The target is a bacterial N-acetyltransferase.

Target sequence: MTNRPSELVVRDARESDLPEILVIHNNAIAETTAIWDTELADLDERKAWFATRTGAGHPVLVAEIDGRVAGYASYGQFRPKSGYRFAVENSVYVSDIFQRRGVATALMNALLERAQHSDVHTMIAAIESSNRTSIALHEKFGFTIVGQLPEVGHKFGRWMDLTLMQRMVGEGVTSQS

Starting minibinder sequence: MSSVESLEELLERKKRLFERFERQKGGADERARSILEAALRMVEKHGERPQFRKFFQDLADAVEEMPA

All structures and effects on binding described here were computed rather than measured.

## Variant 1

The mutations Phe52→Leu and Ala62→Lys were evaluated together, giving a far looser predicted binder than the starting design. Phe52, in the binder's third helix, had rested against target Ala30 and Leu40, while Ala62 had grazed target Leu43. The variant could not be docked reliably, although losing aromatic surface may have contributed.

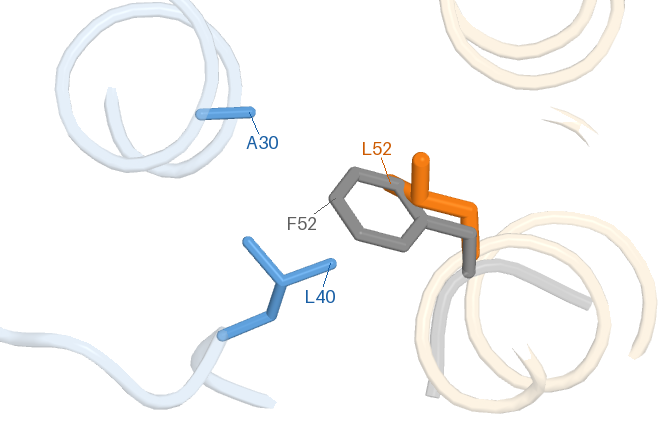
Phe52→Leu beside target Ala30 and Leu40, with the old side chain gray, the new one orange and target residues blue. Here and below, any dashes link polar atoms that lie close in one sampled model; only those that persist from model to model count as bonds in the text.

## Variant 2

For Met42→Gln, Lys45→Glu, Phe52→Ile and Phe55→Asp, the prediction was a large loss, with no dependable binding geometry. In the binder's second helix, Met42 had contacted target Asn26 and Asn27, and Lys45 had paired with target Glu31. Binder Phe55 had covered target Leu22, Val23, Asn26 and Leu40. Charge repulsion and an acid facing nonpolar residues were both plausible causes.

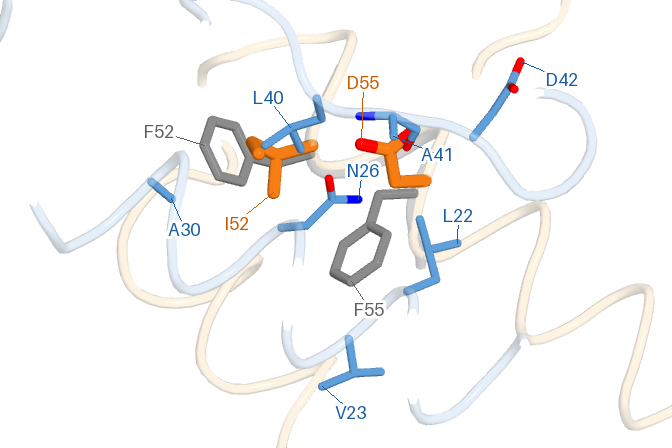
Phe55→Asp and Phe52→Ile, laid onto the earlier pose, near target Leu22, Val23, Asn26, Ala30 and Leu40.

## Variant 3

The Ser34→Ala and Gln51→Lys variant was judged worse in predicted binding. Binder Ala34 made fuller contact with target Arg68 than serine had. Binder Gln51 had lain against target Leu40 and hydrogen-bonded to its backbone; lysine instead formed a salt bridge with target Glu39, perhaps a poor exchange on an exposed loop.

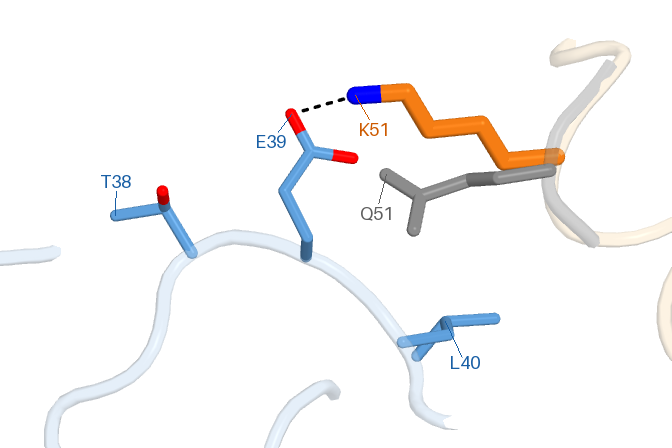
Gln51→Lys beside target Thr38, Glu39 and Leu40.

## Variant 4

With Arg41→Leu and Gln51→Phe, the binder was expected to bind much less tightly. Neither new side chain could reproduce its predecessor's polar contact, the salt bridge to target Asp96 or the hydrogen bond to target Leu40. The placement was too uncertain to show what replaced them.

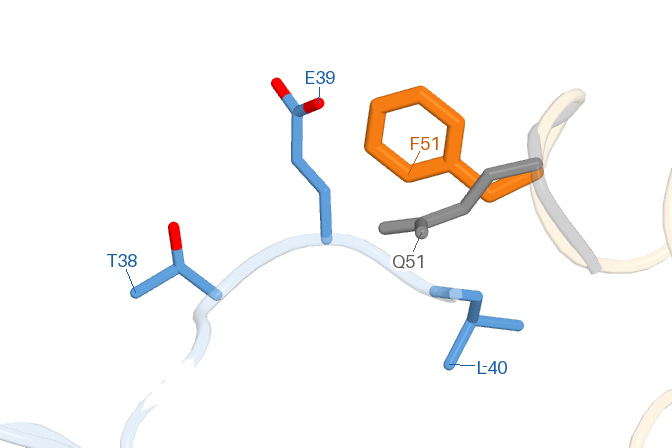
Gln51→Phe beside target Thr38, Glu39 and Leu40.

## Variant 5

Gln51→Glu and Ala62→Met yielded about as tight a predicted binder as the running best and were not kept. Binder Glu51 lost the hydrogen bond and only brushed target Leu40, while binder Met62 reached target Pro19. Either the effects offset each other or both were small.

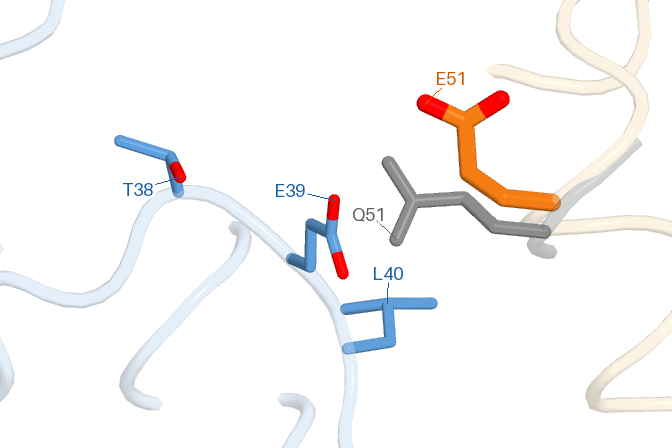
Gln51→Glu beside target Thr38, Glu39 and Leu40.

## Variant 6

Binding was next examined for Met42→Ile and Gln51→Leu, and the computed result was a loss. The shorter, branched isoleucine retained target Asn27 but not Asn26. Leucine contacted target Glu39 and Leu40 without a hydrogen bond, and binder Phe52 left target Ala30. The reduced coverage of the target helix may have mattered.

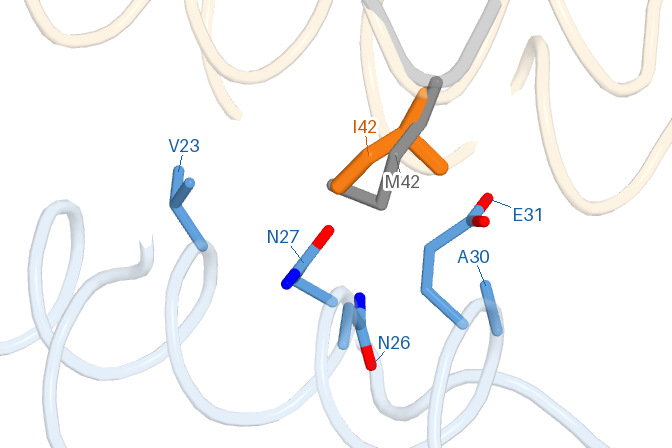
Met42→Ile near target Asn26 and Asn27.

## Variant 7

The Lys45→Arg and Ala62→Asn variant was judged roughly equivalent in predicted binding, leaving the running best unchanged. Arginine preserved the salt bridge to target Glu31 and added packing there, while asparagine settled against target Leu43. Either positive side chain appeared acceptable at binder position 45.

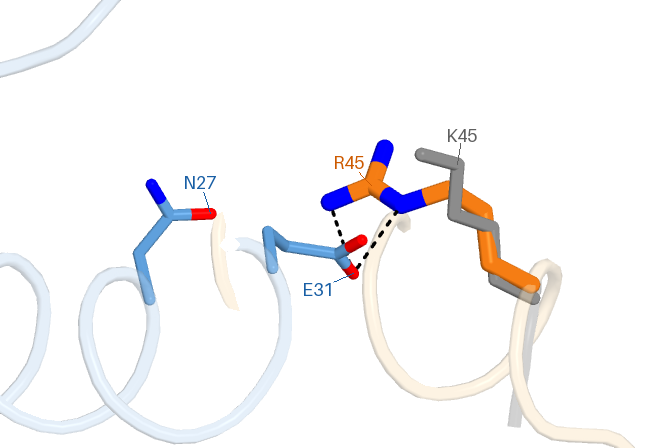
Lys45→Arg beside target Asn27 and Glu31.

## Variant 8

A binder carrying Arg41→Asn, Phe52→Val, Leu59→Tyr and Ala62→Met was predicted to bind far less tightly, and no reliable complex emerged. The mutations removed the charge facing target Asp96, shrank the side chain against target Leu40 and enlarged the one against target Pro19. Only Ala62→Met had previously appeared in a tolerated combination.

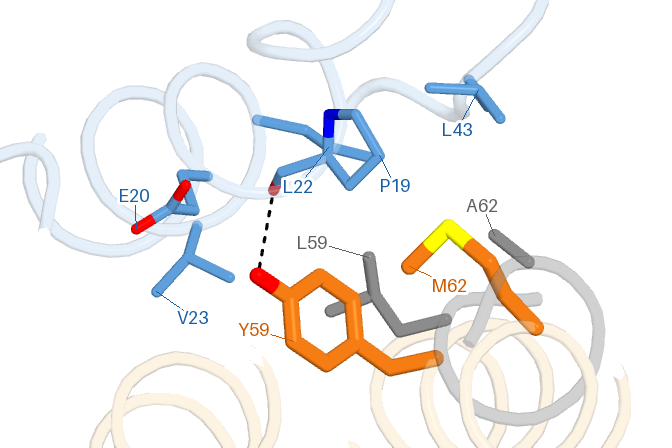
Leu59→Tyr and Ala62→Met near target Pro19, Leu22, Val23 and Leu43.

## Variant 9

Met42→Leu and Phe55→Gly produced a much looser predicted binder, whose position on the target was unresolved. Leucine has less reach toward the target asparagines than methionine. Glycine offers no side chain to cover target Leu22 and Val23, and tends to destabilize helices.

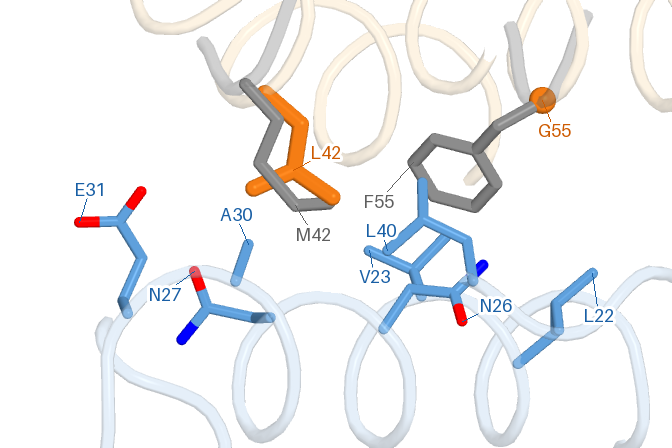
Met42→Leu and Phe55→Gly near target Leu22, Val23, Asn26, Asn27 and Leu40.

## Variant 10

For Gln51→Val and Phe55→Asp, the computed result was a large loss, again without a trustworthy complex. Valine could not supply glutamine's hydrogen bond, and aspartate replaced a ring with a small charged group that would probably be costly to bury against target Leu22 and Val23.

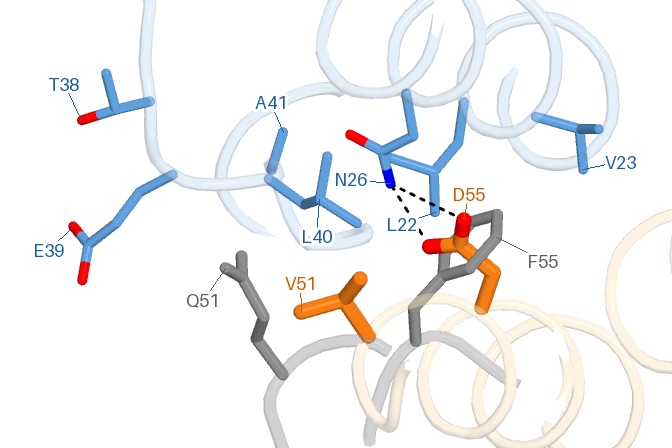
Phe55→Asp and Gln51→Val near target Leu22, Val23, Asn26 and Leu40.

## Variant 11

The Ser34→Asp and Phe55→His variant was judged better in predicted binding and became the running best. Where serine had only grazed target Arg68, aspartate formed a salt bridge. Histidine lost target Val23 but still covered Leu22, Asn26 and Leu40, and added a hydrogen bond to Asn26. A polar ring plausibly suited this partly polar patch, although the two contributions could not be separated.

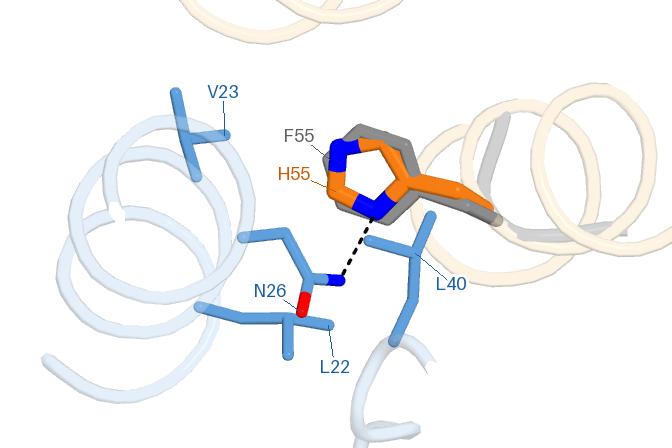
Phe55→His among target Leu22, Val23, Asn26 and Leu40.

## Variant 12

With Met1→Ser and Ile35→Leu, the binder was expected to bind less tightly than the new running best. Binder position 1 had no lasting target contact in either form. Leucine kept isoleucine's contact with target Glu20 and added Pro19. Meanwhile, binder His55 regained target Val23 and binder Leu59 lost target Leu22. These shifts did not clearly explain the decline.

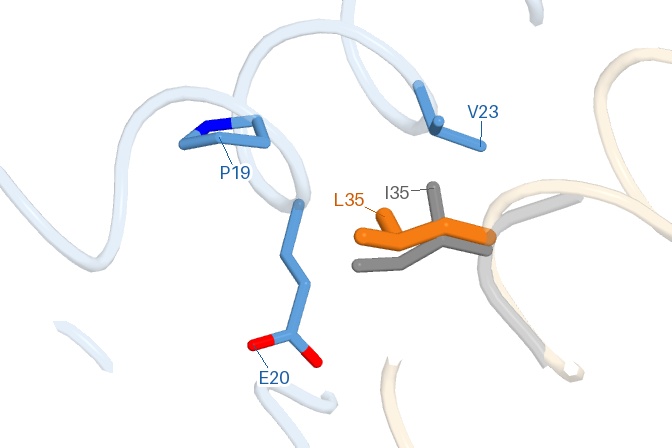
Ile35→Leu beside target Pro19, Glu20 and Val23.

## Variant 13

Asp34→Glu and Gln51→Ile gave a far looser predicted binder. Glutamate maintained the salt bridge to target Arg68, but binder Glu30 lost its own. Isoleucine contacted target Glu39 and Leu40 without the backbone hydrogen bond, and binder Met42 lost its contact with Leu40. A bulky, branched residue may have fitted this loop poorly.

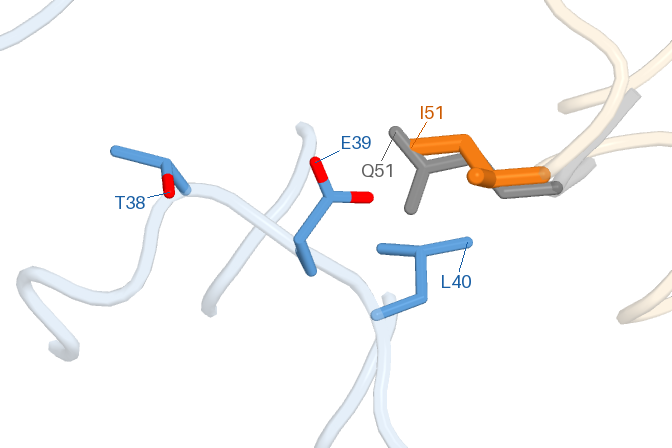
Gln51→Ile beside target Thr38, Glu39 and Leu40.

## Variant 14

For Glu30→Pro and Ile35→Leu, the prediction was a gain, and both were carried forward. Proline gave up the salt bridge to target Arg68, while leucine again contacted target Pro19 and Glu20. Binder Ala38 gained packing with target Val23, and binder His46 with target Ala30 and Glu31, although other contacts lapsed. Since Ile35→Leu had also appeared in a losing variant, the benefit may have depended on proline subtly repositioning the second helix.

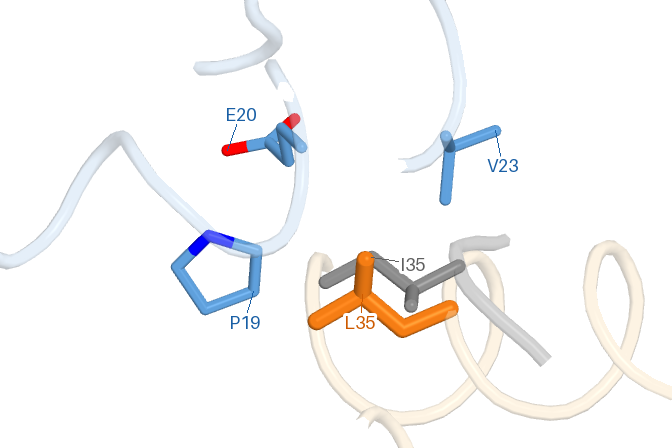
Ile35→Leu beside target Pro19, Glu20 and Val23.

## Variant 15

The variant combining Met1→Ser, Glu8→Ala, Gln51→Ala and Pro67→Leu was judged better in predicted binding and became the running best. Only binder position 51 consistently touched the target: alanine retained Leu40 without the hydrogen bond, while binder His55 lost its Leu40 contact. The contacts did not explain the gain, which might have involved the higher helix propensity of Ala8 and Leu67.

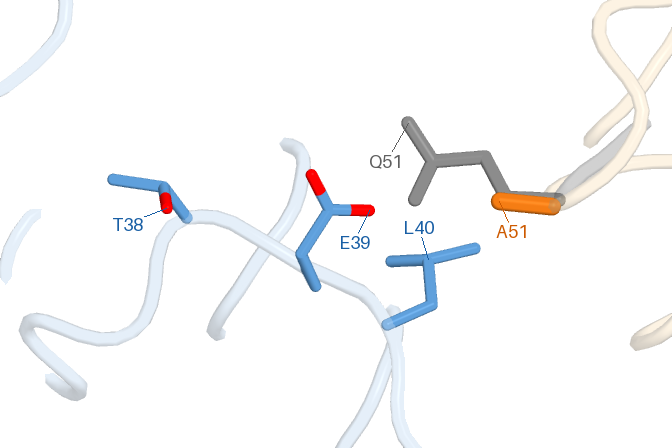
Gln51→Ala beside target Thr38, Glu39 and Leu40.

## Variant 16

With Arg33→Phe and His46→Gln, the binder was predicted to bind less tightly. Binder position 33 stayed clear of the target. Glutamine kept target Ala30 but lost histidine's packing and hydrogen bond with target Glu31, a plausible cause, though an exposed phenylalanine might also have been unfavorable.

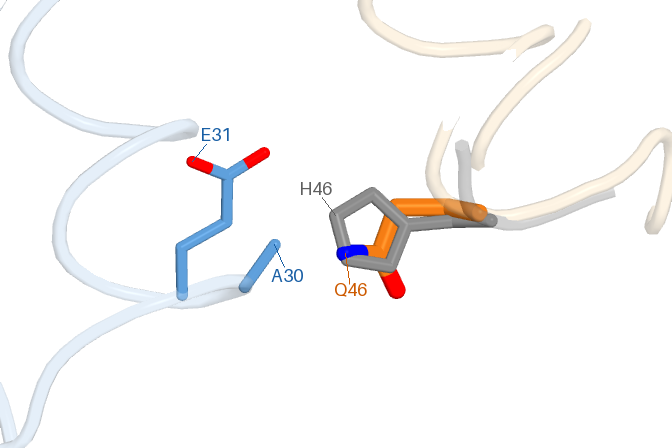
His46→Gln beside target Ala30 and Glu31.

## The final design

Variant 15 was the overall best, with a confidently modelled interface and far better predicted binding than the starting design. It carried Met1→Ser, Glu8→Ala, Glu30→Pro, Ser34→Asp, Ile35→Leu, Gln51→Ala, Phe55→His and Pro67→Leu.

Final sequence: SSSVESLAELLERKKRLFERFERQKGGADPRARDLLEAALRMVEKHGERPAFRKHFQDLADAVEEMLA

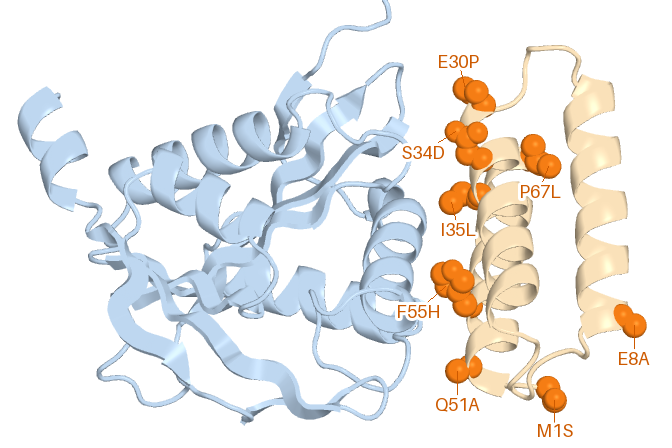
The final complex, with the target pale blue, the binder pale orange and side chains differing from the start as orange spheres.

The predictions favored a nonpolar center, with binder Leu35, Ala38, Leu59 and Ala62 covering target Pro19 and Val23, Met42 reaching target Asn26 and Asn27, and Phe52 against target Leu40. At binder position 55 they favored a ring, with histidine also able to hydrogen-bond to target Asn26. Around this center they favored complementary polar groups: binder Arg31 opposite target Glu20, Asp34 opposite target Arg68, and His46 together with lysine or arginine at 45 opposite target Glu31. Beside the target's Leu40 loop, alanine sufficed at binder position 51.

Because mutations always came in combination, the cautions remain inferences. The predictions disfavored variants with bulky nonpolar residues or lysine at binder position 51, aliphatic replacements for Phe52, aspartate or glycine at 55, and any tested replacement of Met42. Replacing Arg41 also accompanied large predicted losses, although its salt bridge was not among the final contacts.